# Editing a nanobody against a Bacteroidota N-acetylmuramoyl-L-alanine amidase

Target amidase, possibly a single domain: MNITSVASPNFTQGRRTYRPEAIVIHIMDGTLKGTDGWFISPLSQVSSHYGVGKNGEVHQYVEETDTAWHAGRIHDPTWPLIKKTTDGMFINPNYYTIGVEHEGNESSEWTDAMYATSAELIRGLCQRWSIPADRLHIIGHHEIYSLKNCPGLKVDMDKLIALVNGSTQVVNGQISKTEKFGKVTTLTRLNLRAGPGKVYKITNMVNAGIQLAYDGFTMQGETVNGNGKWYYTEEGNWFWSGGVK

Starting nanobody, numbered sequentially rather than by an antibody scheme: EVQLVESGGGLVQAGDSLRLSCTASGRISSAYFTAWFRQAPGKEREFVSVILRVVSFTDYADSVRGRFSISADSAKNTVYLQMNSLKPEDTAVYYCAVVAKGGGGHPSKESSYGHWGQGTQVTVSS

Here is the predicted structure of the unmutated complex.
């Protein structure tokens, strides 16, 4: 992964006694280049650790071992793992979280490149810091600060986490597909999915002995029992080839 | 209270160059964003270019990148927009703006700016 350094002055050295324990997903409400300018301005008094652009660019603003200023304000938080002192005072989430900004606004769809690149970045963060790759540890900014609609409803958090756990770049259309029309019959009850892996949400379920038409396949899907071949339909359904004949 | 005055607009032909000036009535901190916006007839005001002098940062809208250049002369409290290879679609009123106190907005957003000039007309004929 190619990462461009754009050092921000808006950070606190170190993390006190804390380490990164979760990742907070943000929307820039602007362009990547504009966000660079905003975070390098000493007047802004805000930053994040990373920014992800619409074409899969990655900019780093703050070192992971330092505290970025991205989630210090708290309002009606719904994040179950937010830390408190013994007398019930919230501990500033900036100390124990990593902030990742994404180009666009709350009404913009994320690009396939953004999903793939953000998932690759987050996978590395989870591995380096032993952060579980789940919805308890990969959260939206609004789960700390409910007065914002950040990162907005257009981001599919389940899709992002599926990509973090799947380790493939299949969502943005960069997988190798072979167009070939045919029919197969289900061997067992079989899930149809939104993508070529078990991490993609189930779109339908088909009983054993049912004939399914397909419009092509990929060999670059999730490997199940040594088989990475997944069929697809033009309707956007995918199914594992080992479940059919 | 800072006042901003744009100058240098006019009528030109496609392919020509113009340089706009934005002069402030008082000193503006080098840590403040200074930007150019433009508004074509019947359209919303749109971002053109921005400068942050303290770190030599500049940025441009995609529609003008490579043709326009923003610069500053701090001794004269003036920011310039050099516009080369002008096109009819560059026809607009051009506004200079400086960030509002607090500096809390993205520099490409109109709402981030609290001090505005009255604008200078640029008309590009084919």
């Amino acid at each position: 992964m190619n990462i461009t350094s754009v050092a921000s002055p808006n950070f606190t050295q170190g993390r006190r006694t804390y380490r990164p324990e979760a990742i907070v997903i943000h929307i820039m409400d602007g362009t990547l280049k504009g966000t660079d300018g905003w975070f390098i301005s000493p007047l802004s008094q805000v930053s994040s650790h990373y920014g992800v652009g619409k074409n899969g660019e990655v900019h780093q603003y703050v070192e992971e071992t330092d505290t970025a200023w991205h989630a210090g304000r708290i309002h009606d938080p719904t994040w179950p793992l937010i830390k408190k002192t013994t007398d019930g005072m919230f501990i500033n989430p900036n100390y124990y979280t990593i902030g990742v900004e994404h180009e666009g606004n709350e009404s913009s769809e994320w690009t396939d490149a953004m999903y793939a690149t953000s998932a690759e970045l987050i996978r590395g963060l989870c591995q380096r810091w032993s952060i579980p790759a789940d919805r308890l540890h990969i959260i939206g900014h609004h789960e700390i600060y409910s007065l914002k609609n950040c990162p907005g409803l257009k981001v599919d958090m389940d899709k992002l986490i599926a990509l973090v756990n799947g380790s493939t770049q299949v969502v943005n259309g960069q997988i190798s597909k072979t167009e070939k029309f045919g029919k197969v019959t289900t061997l067992t009850r079989l899930n149809l999915r939104a993508g070529p892996g078990k991490v993609y949400k189930i779109t339908n379920m088909v009983n054993a002995g049912i004939q399914l038409a397909y419009d092509g396949f990929t060999m670059q899907g999730e490997t199940v029992n040594g088989n990475g071949k997944w069929y697809y339909t033009e309707e956007g359904n995918w199914f594992w080839s080992g479940g059919v004949k | 209270e800072v006042q901003l005055v744009e100058s240098g607009g006019g009528l030109v032909q496609a392919g020509d160059s113009l340089r706009l000036s934005c002069t402030a009535s008082g000193r503006i901190s080098s840590a403040y964003f200074t930007a150019w916006f433009r508004q074509a007839p019947g359209k919303e005001r749109e971002f053109v270019s921005v400068i942050l002098r303290v770190v030599s940062f500049t940025d441009y809208a995609d529609s003008v990148r490579g043709r326009f250049s923003i610069s500053a002369d701090s001794a004269k409290n003036t920011v310039y927009l050099q516009m080369n290879s002008l096109k009819p679609e560059d026809t607009a009123v051009y506004y200079c703006a400086v960030v509002a106190k607090g500096g809390g907005g993205h520099p490409s957003k109109e709402s981030s700016y609290g001090h505005w000039g009255q604008g200078t007309q640029v008309t590009v004929s084919s």

All structures here are computed, so every effect on binding is a prediction rather than a measurement.

## V55Y

The binder's Val55, in CDR2, packs against target Ile40. Where V55Y is made, predicted affinity is roughly preserved, and the parent sequence stays. Tyrosine reaches target Pro42 as well, but the binder's Phe33 and Leu52 lose contact with target Ser41, perhaps cancelling the gain.

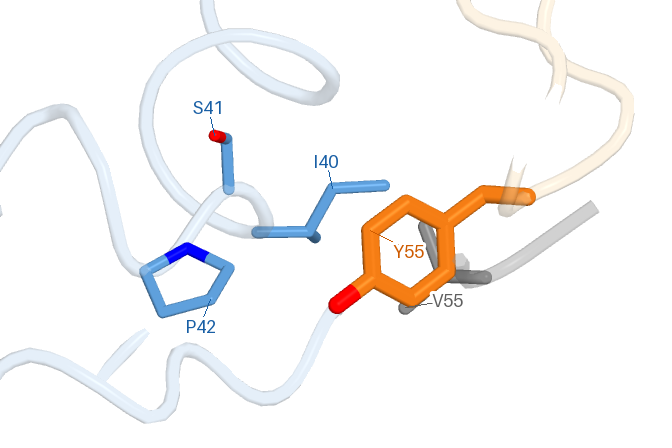
V55Y beside Ile40, Ser41 and Pro42, with the old side chain gray, the new one orange and target residues blue. Each close-up shows one of several predicted models, with close polar atoms joined by dashes; some don't hold up in repeat predictions, and the text doesn't count them.

## F33Y and G103H

In CDR1, Phe33 rests on target Gly37, Trp38 and Ser41; in CDR3, Gly103 grazes Trp38. Together, F33Y and G103H weaken predicted binding and are dropped. The mutant has no reliable pose. Both edits add bulk near the target's tryptophan, but their effects cannot be separated.

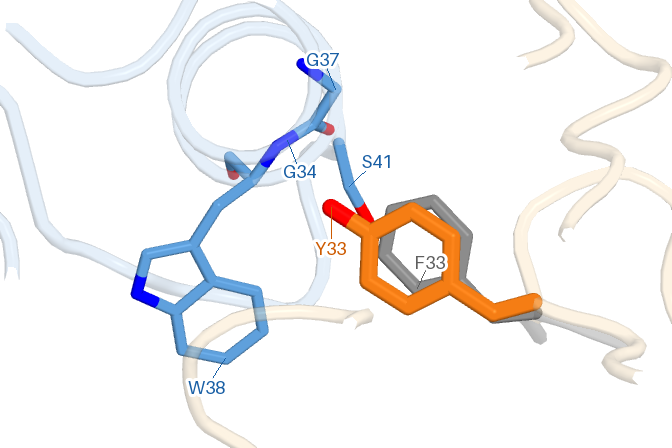
F33Y with target Gly34, Gly37, Trp38 and Ser41.

## K109G

Lys109 of CDR3 packs against target Asp29 and forms a salt bridge with it. When K109G is modeled, the complex is destabilized, so lysine stays. No dependable pose emerges, plausibly because glycine offers neither the charge nor the reach to engage the aspartate.

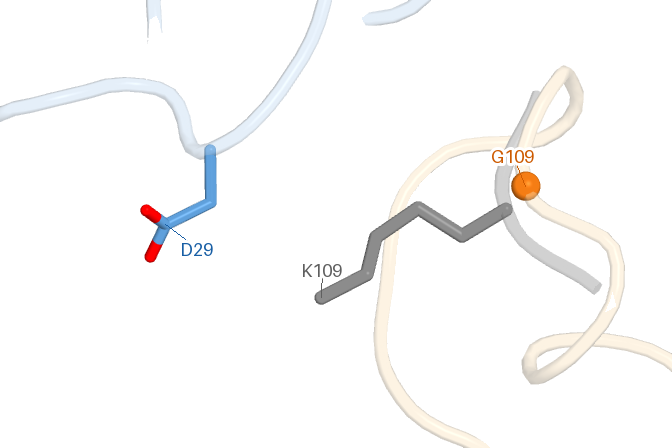
K109G with target Asp29.

## L52F

Leu52 of CDR2 lies against target Ser41. Of the parent sequence and the L52F mutant, the better predicted binder is the parent, which is kept. The mutant's placement is uncertain; a rigid aromatic ring may be too large for this spot.

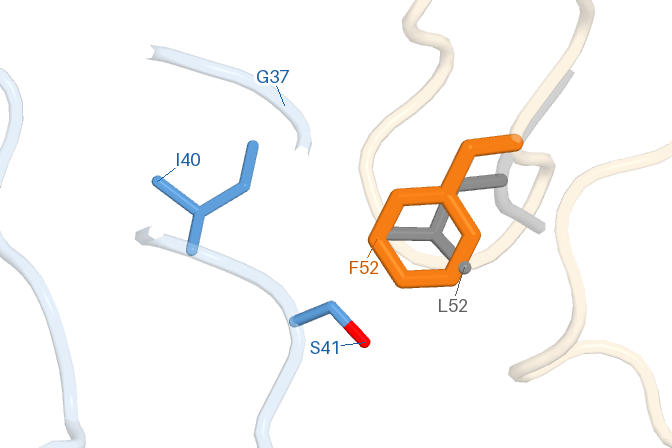
L52F with target Gly37, Ile40 and Ser41.

## G105P

Gly105 of CDR3 lightly brushes target Trp38. Where G105P is made, predicted affinity slips, and the edit is discarded. The mutant finds no clear pose. Proline restricts the backbone and lacks an amide hydrogen, either of which could disturb this turn of the loop.

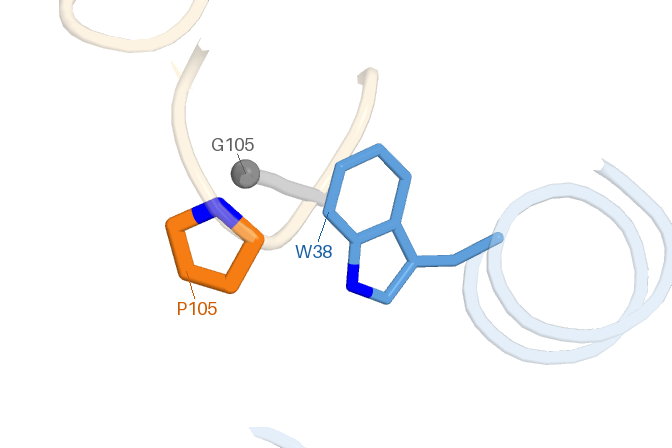
G105P with target Trp38.

## G105P and S108G

The same edit beside target Trp38 now accompanies one at Ser108, a CDR3 residue without a lasting target contact. G105P with S108G weakens predicted binding, and neither is kept. The pose is again unresolved, suggesting that nearby flexibility does not make up for the proline.

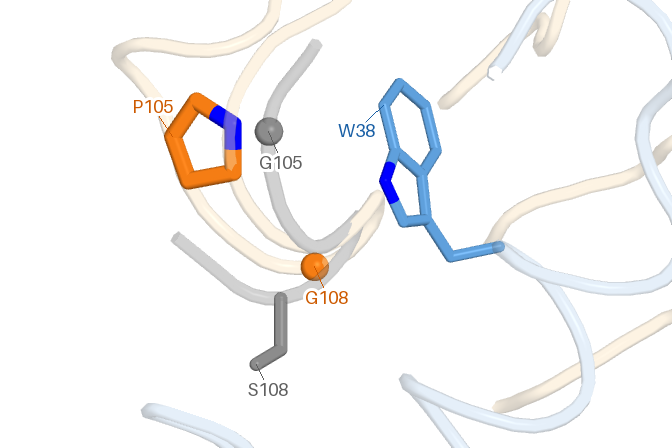
G105P and S108G with target Trp38.

## K101P and K109R

In CDR3, Lys101 makes no persistent target contact, while Lys109 pairs with target Asp29. When K101P and K109R are modeled, the complex is stabilized, and this mutant becomes the parent sequence.

Arg109 keeps the packing and salt bridge and adds a hydrogen bond to the backbone of Asp29, as its several hydrogen-bond donors allow. Pro101 stays off the target but may stiffen the loop. Either edit, or both, could supply the gain.

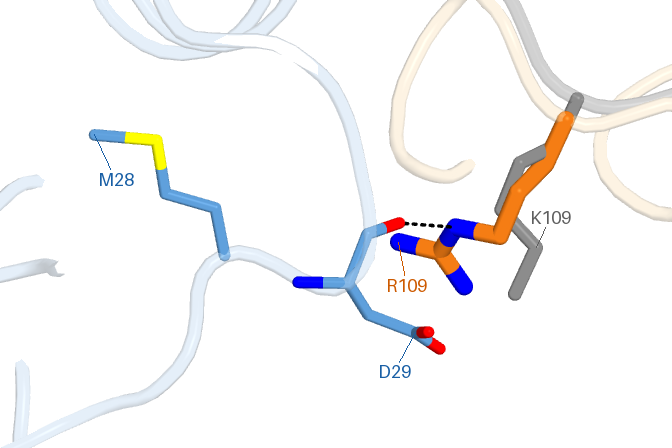
K109R with target Met28 and Asp29.

## G103P

In the new parent sequence, the binder's Gly103 has no consistent contact with the target. Between that parent and the G103P mutant, the better predicted binder is the mutant, which takes its place.

Pro103 only skims target Ser44 and Val46, but contacts shift elsewhere. The binder's Val99 packs on target Trp38, its Asp59 hydrogen-bonds to target Thr31, and its Asp62 forms a salt bridge with target Lys54. Meanwhile, binder Phe33 and Leu52 leave target Ser41, and binder Val55 leaves target Ile40. Proline probably helps by shaping CDR3 more than by touching the target.

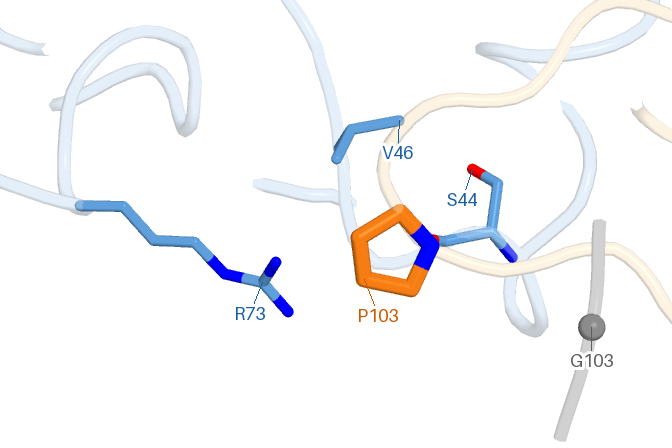
G103P with target Ser44, Val46 and Arg73, the old binder laid onto the new pose.

## Y32N and F33Y

In CDR1, Tyr32 just touches target Leu43, and Phe33 packs on target Gly37 and Trp38. Where Y32N and F33Y are made, predicted affinity falls steeply, and both are rejected. No convincing pose remains. F33Y has now appeared in two weaker mutants, but never alone, so its added hydroxyl is only a suspect.

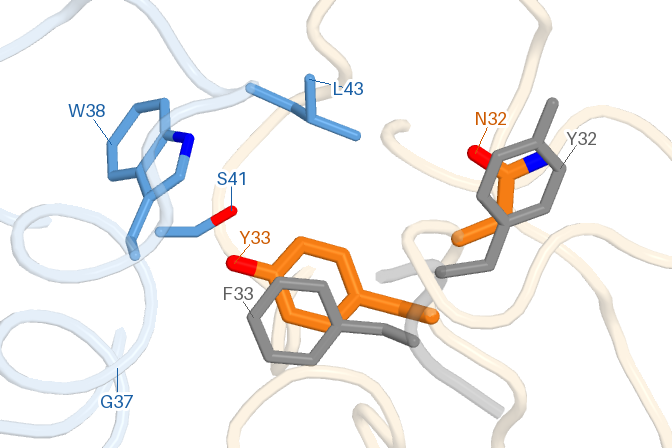
Y32N and F33Y with target Gly37, Trp38, Ser41 and Leu43.

## L52N

The binder's Leu52 now makes only glancing contact with target Gly37. L52N strengthens predicted binding and joins the parent sequence.

Asn52 lightly touches target Ser41. Binder Phe33 regains Ser41 and binder Val55 regains target Ile40, while the hydrogen bond to target Thr31 and salt bridge to target Lys54 disappear. Taken with L52F, this suggests that a compact polar residue lets its neighbors settle against the target's helix.

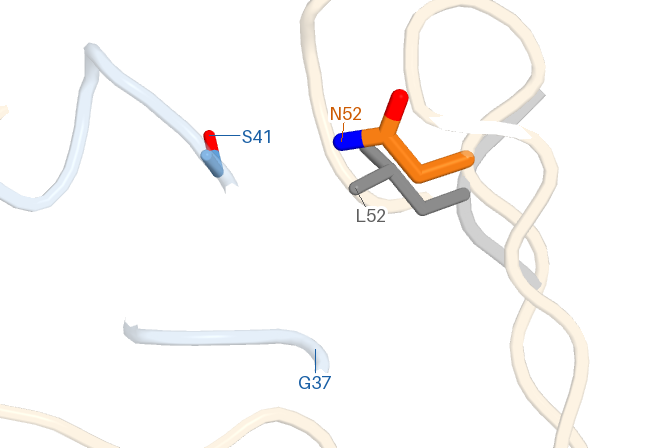
L52N with target Gly37 and Ser41.

## G105L

The backbone of binder Gly105 now hydrogen-bonds to target Trp38. When G105L is modeled, the complex is greatly destabilized, so glycine stays. The mutant cannot be placed reliably. Since proline also fares poorly, this position may need glycine's small size or backbone freedom to approach the tryptophan.

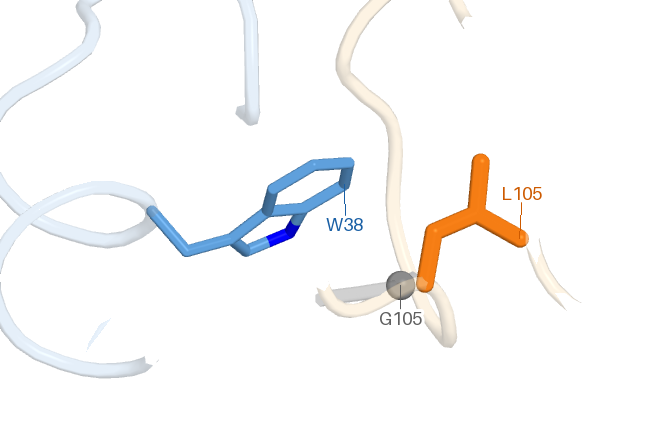
G105L with target Trp38.

## I28T and A100S

Neither Ile28 in CDR1 nor Ala100 in CDR3 holds a regular target contact. Of the parent sequence and the I28T/A100S mutant, the parent is predicted to bind better and is retained.

Both new residues also stay off the target. Binder Asn52 gains a hydrogen bond to target Ser41, and binder Ser112 packs on target Trp38. However, binder Phe33 loses target Gly37, and binder Arg109 loses its hydrogen bonds to the backbone of target Met28 and Asp29. The effect seems indirect and cannot be assigned to either edit.

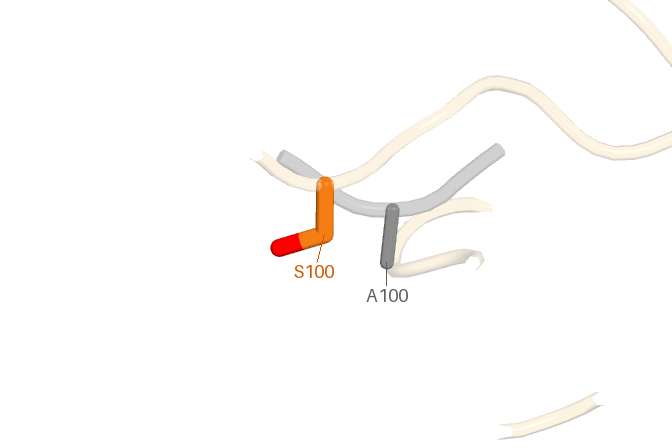
A100S, with no target residue close enough to be drawn.

## F33I

The binder's Phe33 spans target Gly37, Trp38 and Ser41. Where F33I is made, predicted affinity drops sharply, and phenylalanine stays. The mutant lacks a trustworthy pose. Hydrophobicity alone appears insufficient: a flat ring can probably cover the surface left open by the target's glycine better than a branched chain can.

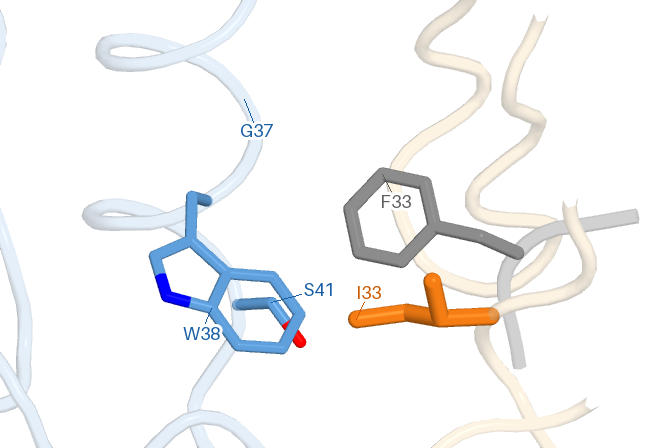
F33I with target Gly37, Trp38 and Ser41.

## D59S

Asp59 of CDR2 packs against target Lys33 and forms a salt bridge with it. D59S greatly weakens predicted binding and is set aside. No well-defined pose results. Losing the negative charge is the likely cause, especially as the binder's framework Arg65 can lie near the same positive lysine.

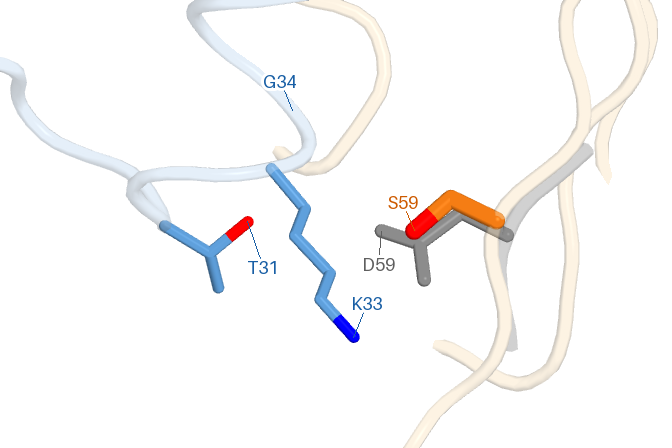
D59S with target Thr31, Lys33 and Gly34.

## H106N

His106 of CDR3 nestles against target Gly30, Thr31, Gly34 and Thr35, hydrogen-bonding to the backbone of both threonines. When H106N is modeled, the complex is severely destabilized, so histidine stays.

Asn106 packs on target Gly34 and Trp38 and hydrogen-bonds to Thr35, but loses Gly30 and both backbone bonds. The smaller amide apparently cannot match the ring's combination of shape and bonding geometry.

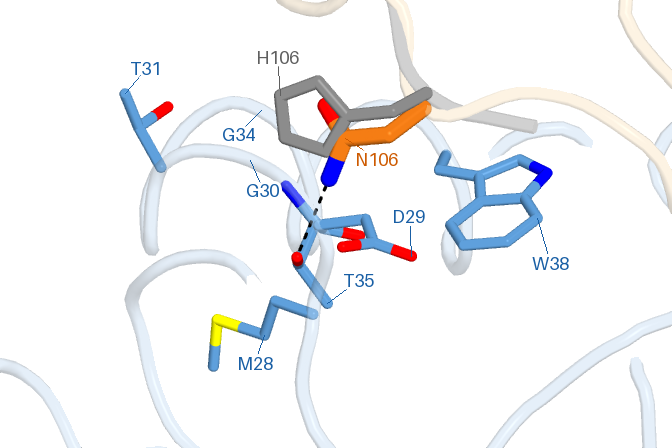
H106N with target Met28, Asp29, Gly30, Thr31, Gly34, Thr35 and Trp38.

## R109Q

The binder's Arg109 packs on target Asp29 and hydrogen-bonds to the backbone of target Met28 and Asp29. Between the parent sequence and the R109Q mutant, the stronger predicted binder is the parent, which stands.

Gln109 keeps the packing but loses both bonds, and a regained hydrogen bond from binder Asp59 to target Thr31 does not compensate. As with K109G, the result suggests a preference for a long, positive side chain.

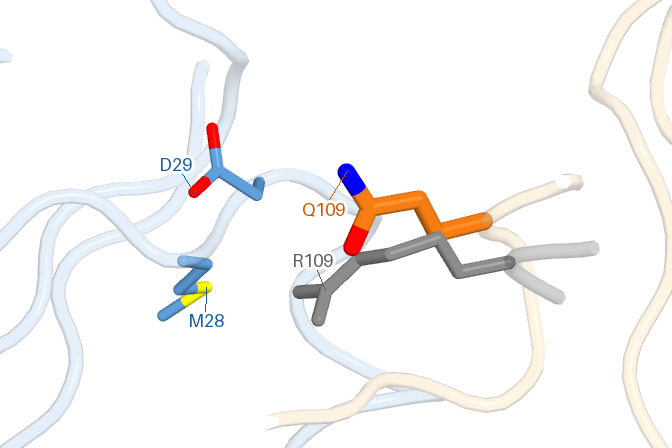
R109Q with target Met28 and Asp29.

## The resulting design

The best design carries L52N, K101P, G103P and K109R. It is predicted to bind far better than the starting nanobody, although its modeled interface is only moderately certain.

Final sequence: EVQLVESGGGLVQAGDSLRLSCTASGRISSAYFTAWFRQAPGKEREFVSVINRVVSFTDYADSVRGRFSISADSAKNTVYLQMNSLKPEDTAVYYCAVVAPGPGGHPSRESSYGHWGQGTQVTVSS

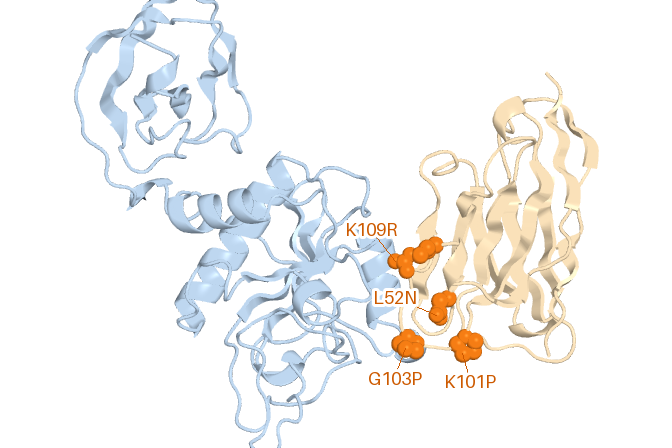
The whole final complex, with the target pale blue, the binder pale orange and side chains that differ from the start as orange spheres.

## What this target wants from a binder

The predictions favor close packing along the target's helix from Lys33 to Ile40 and the loops beside it. Binder Phe33 supplies a flat ring over target Gly37 and Trp38, while binder Val99 and Pro107 also pack on that tryptophan. Binder Tyr32, Val55 and Phe57 cover target Leu43, Ile40 and Lys33, respectively.

The favored polar anchors on the binder are histidine at 106 for the backbone of target Thr31 and Thr35, a negative charge at 59 for target Lys33, and a long, positive side chain at 109 for target Met28 and Asp29. Around them, the models prefer glycine at 105, a compact polar residue at 52 and proline at 103; proline at 101 is supported only alongside Arg109.

The predictions argue against trading the rings at binder positions 33 and 106 for smaller side chains, removing the charge at 59 or 109, adding bulk at 52, or replacing Gly105.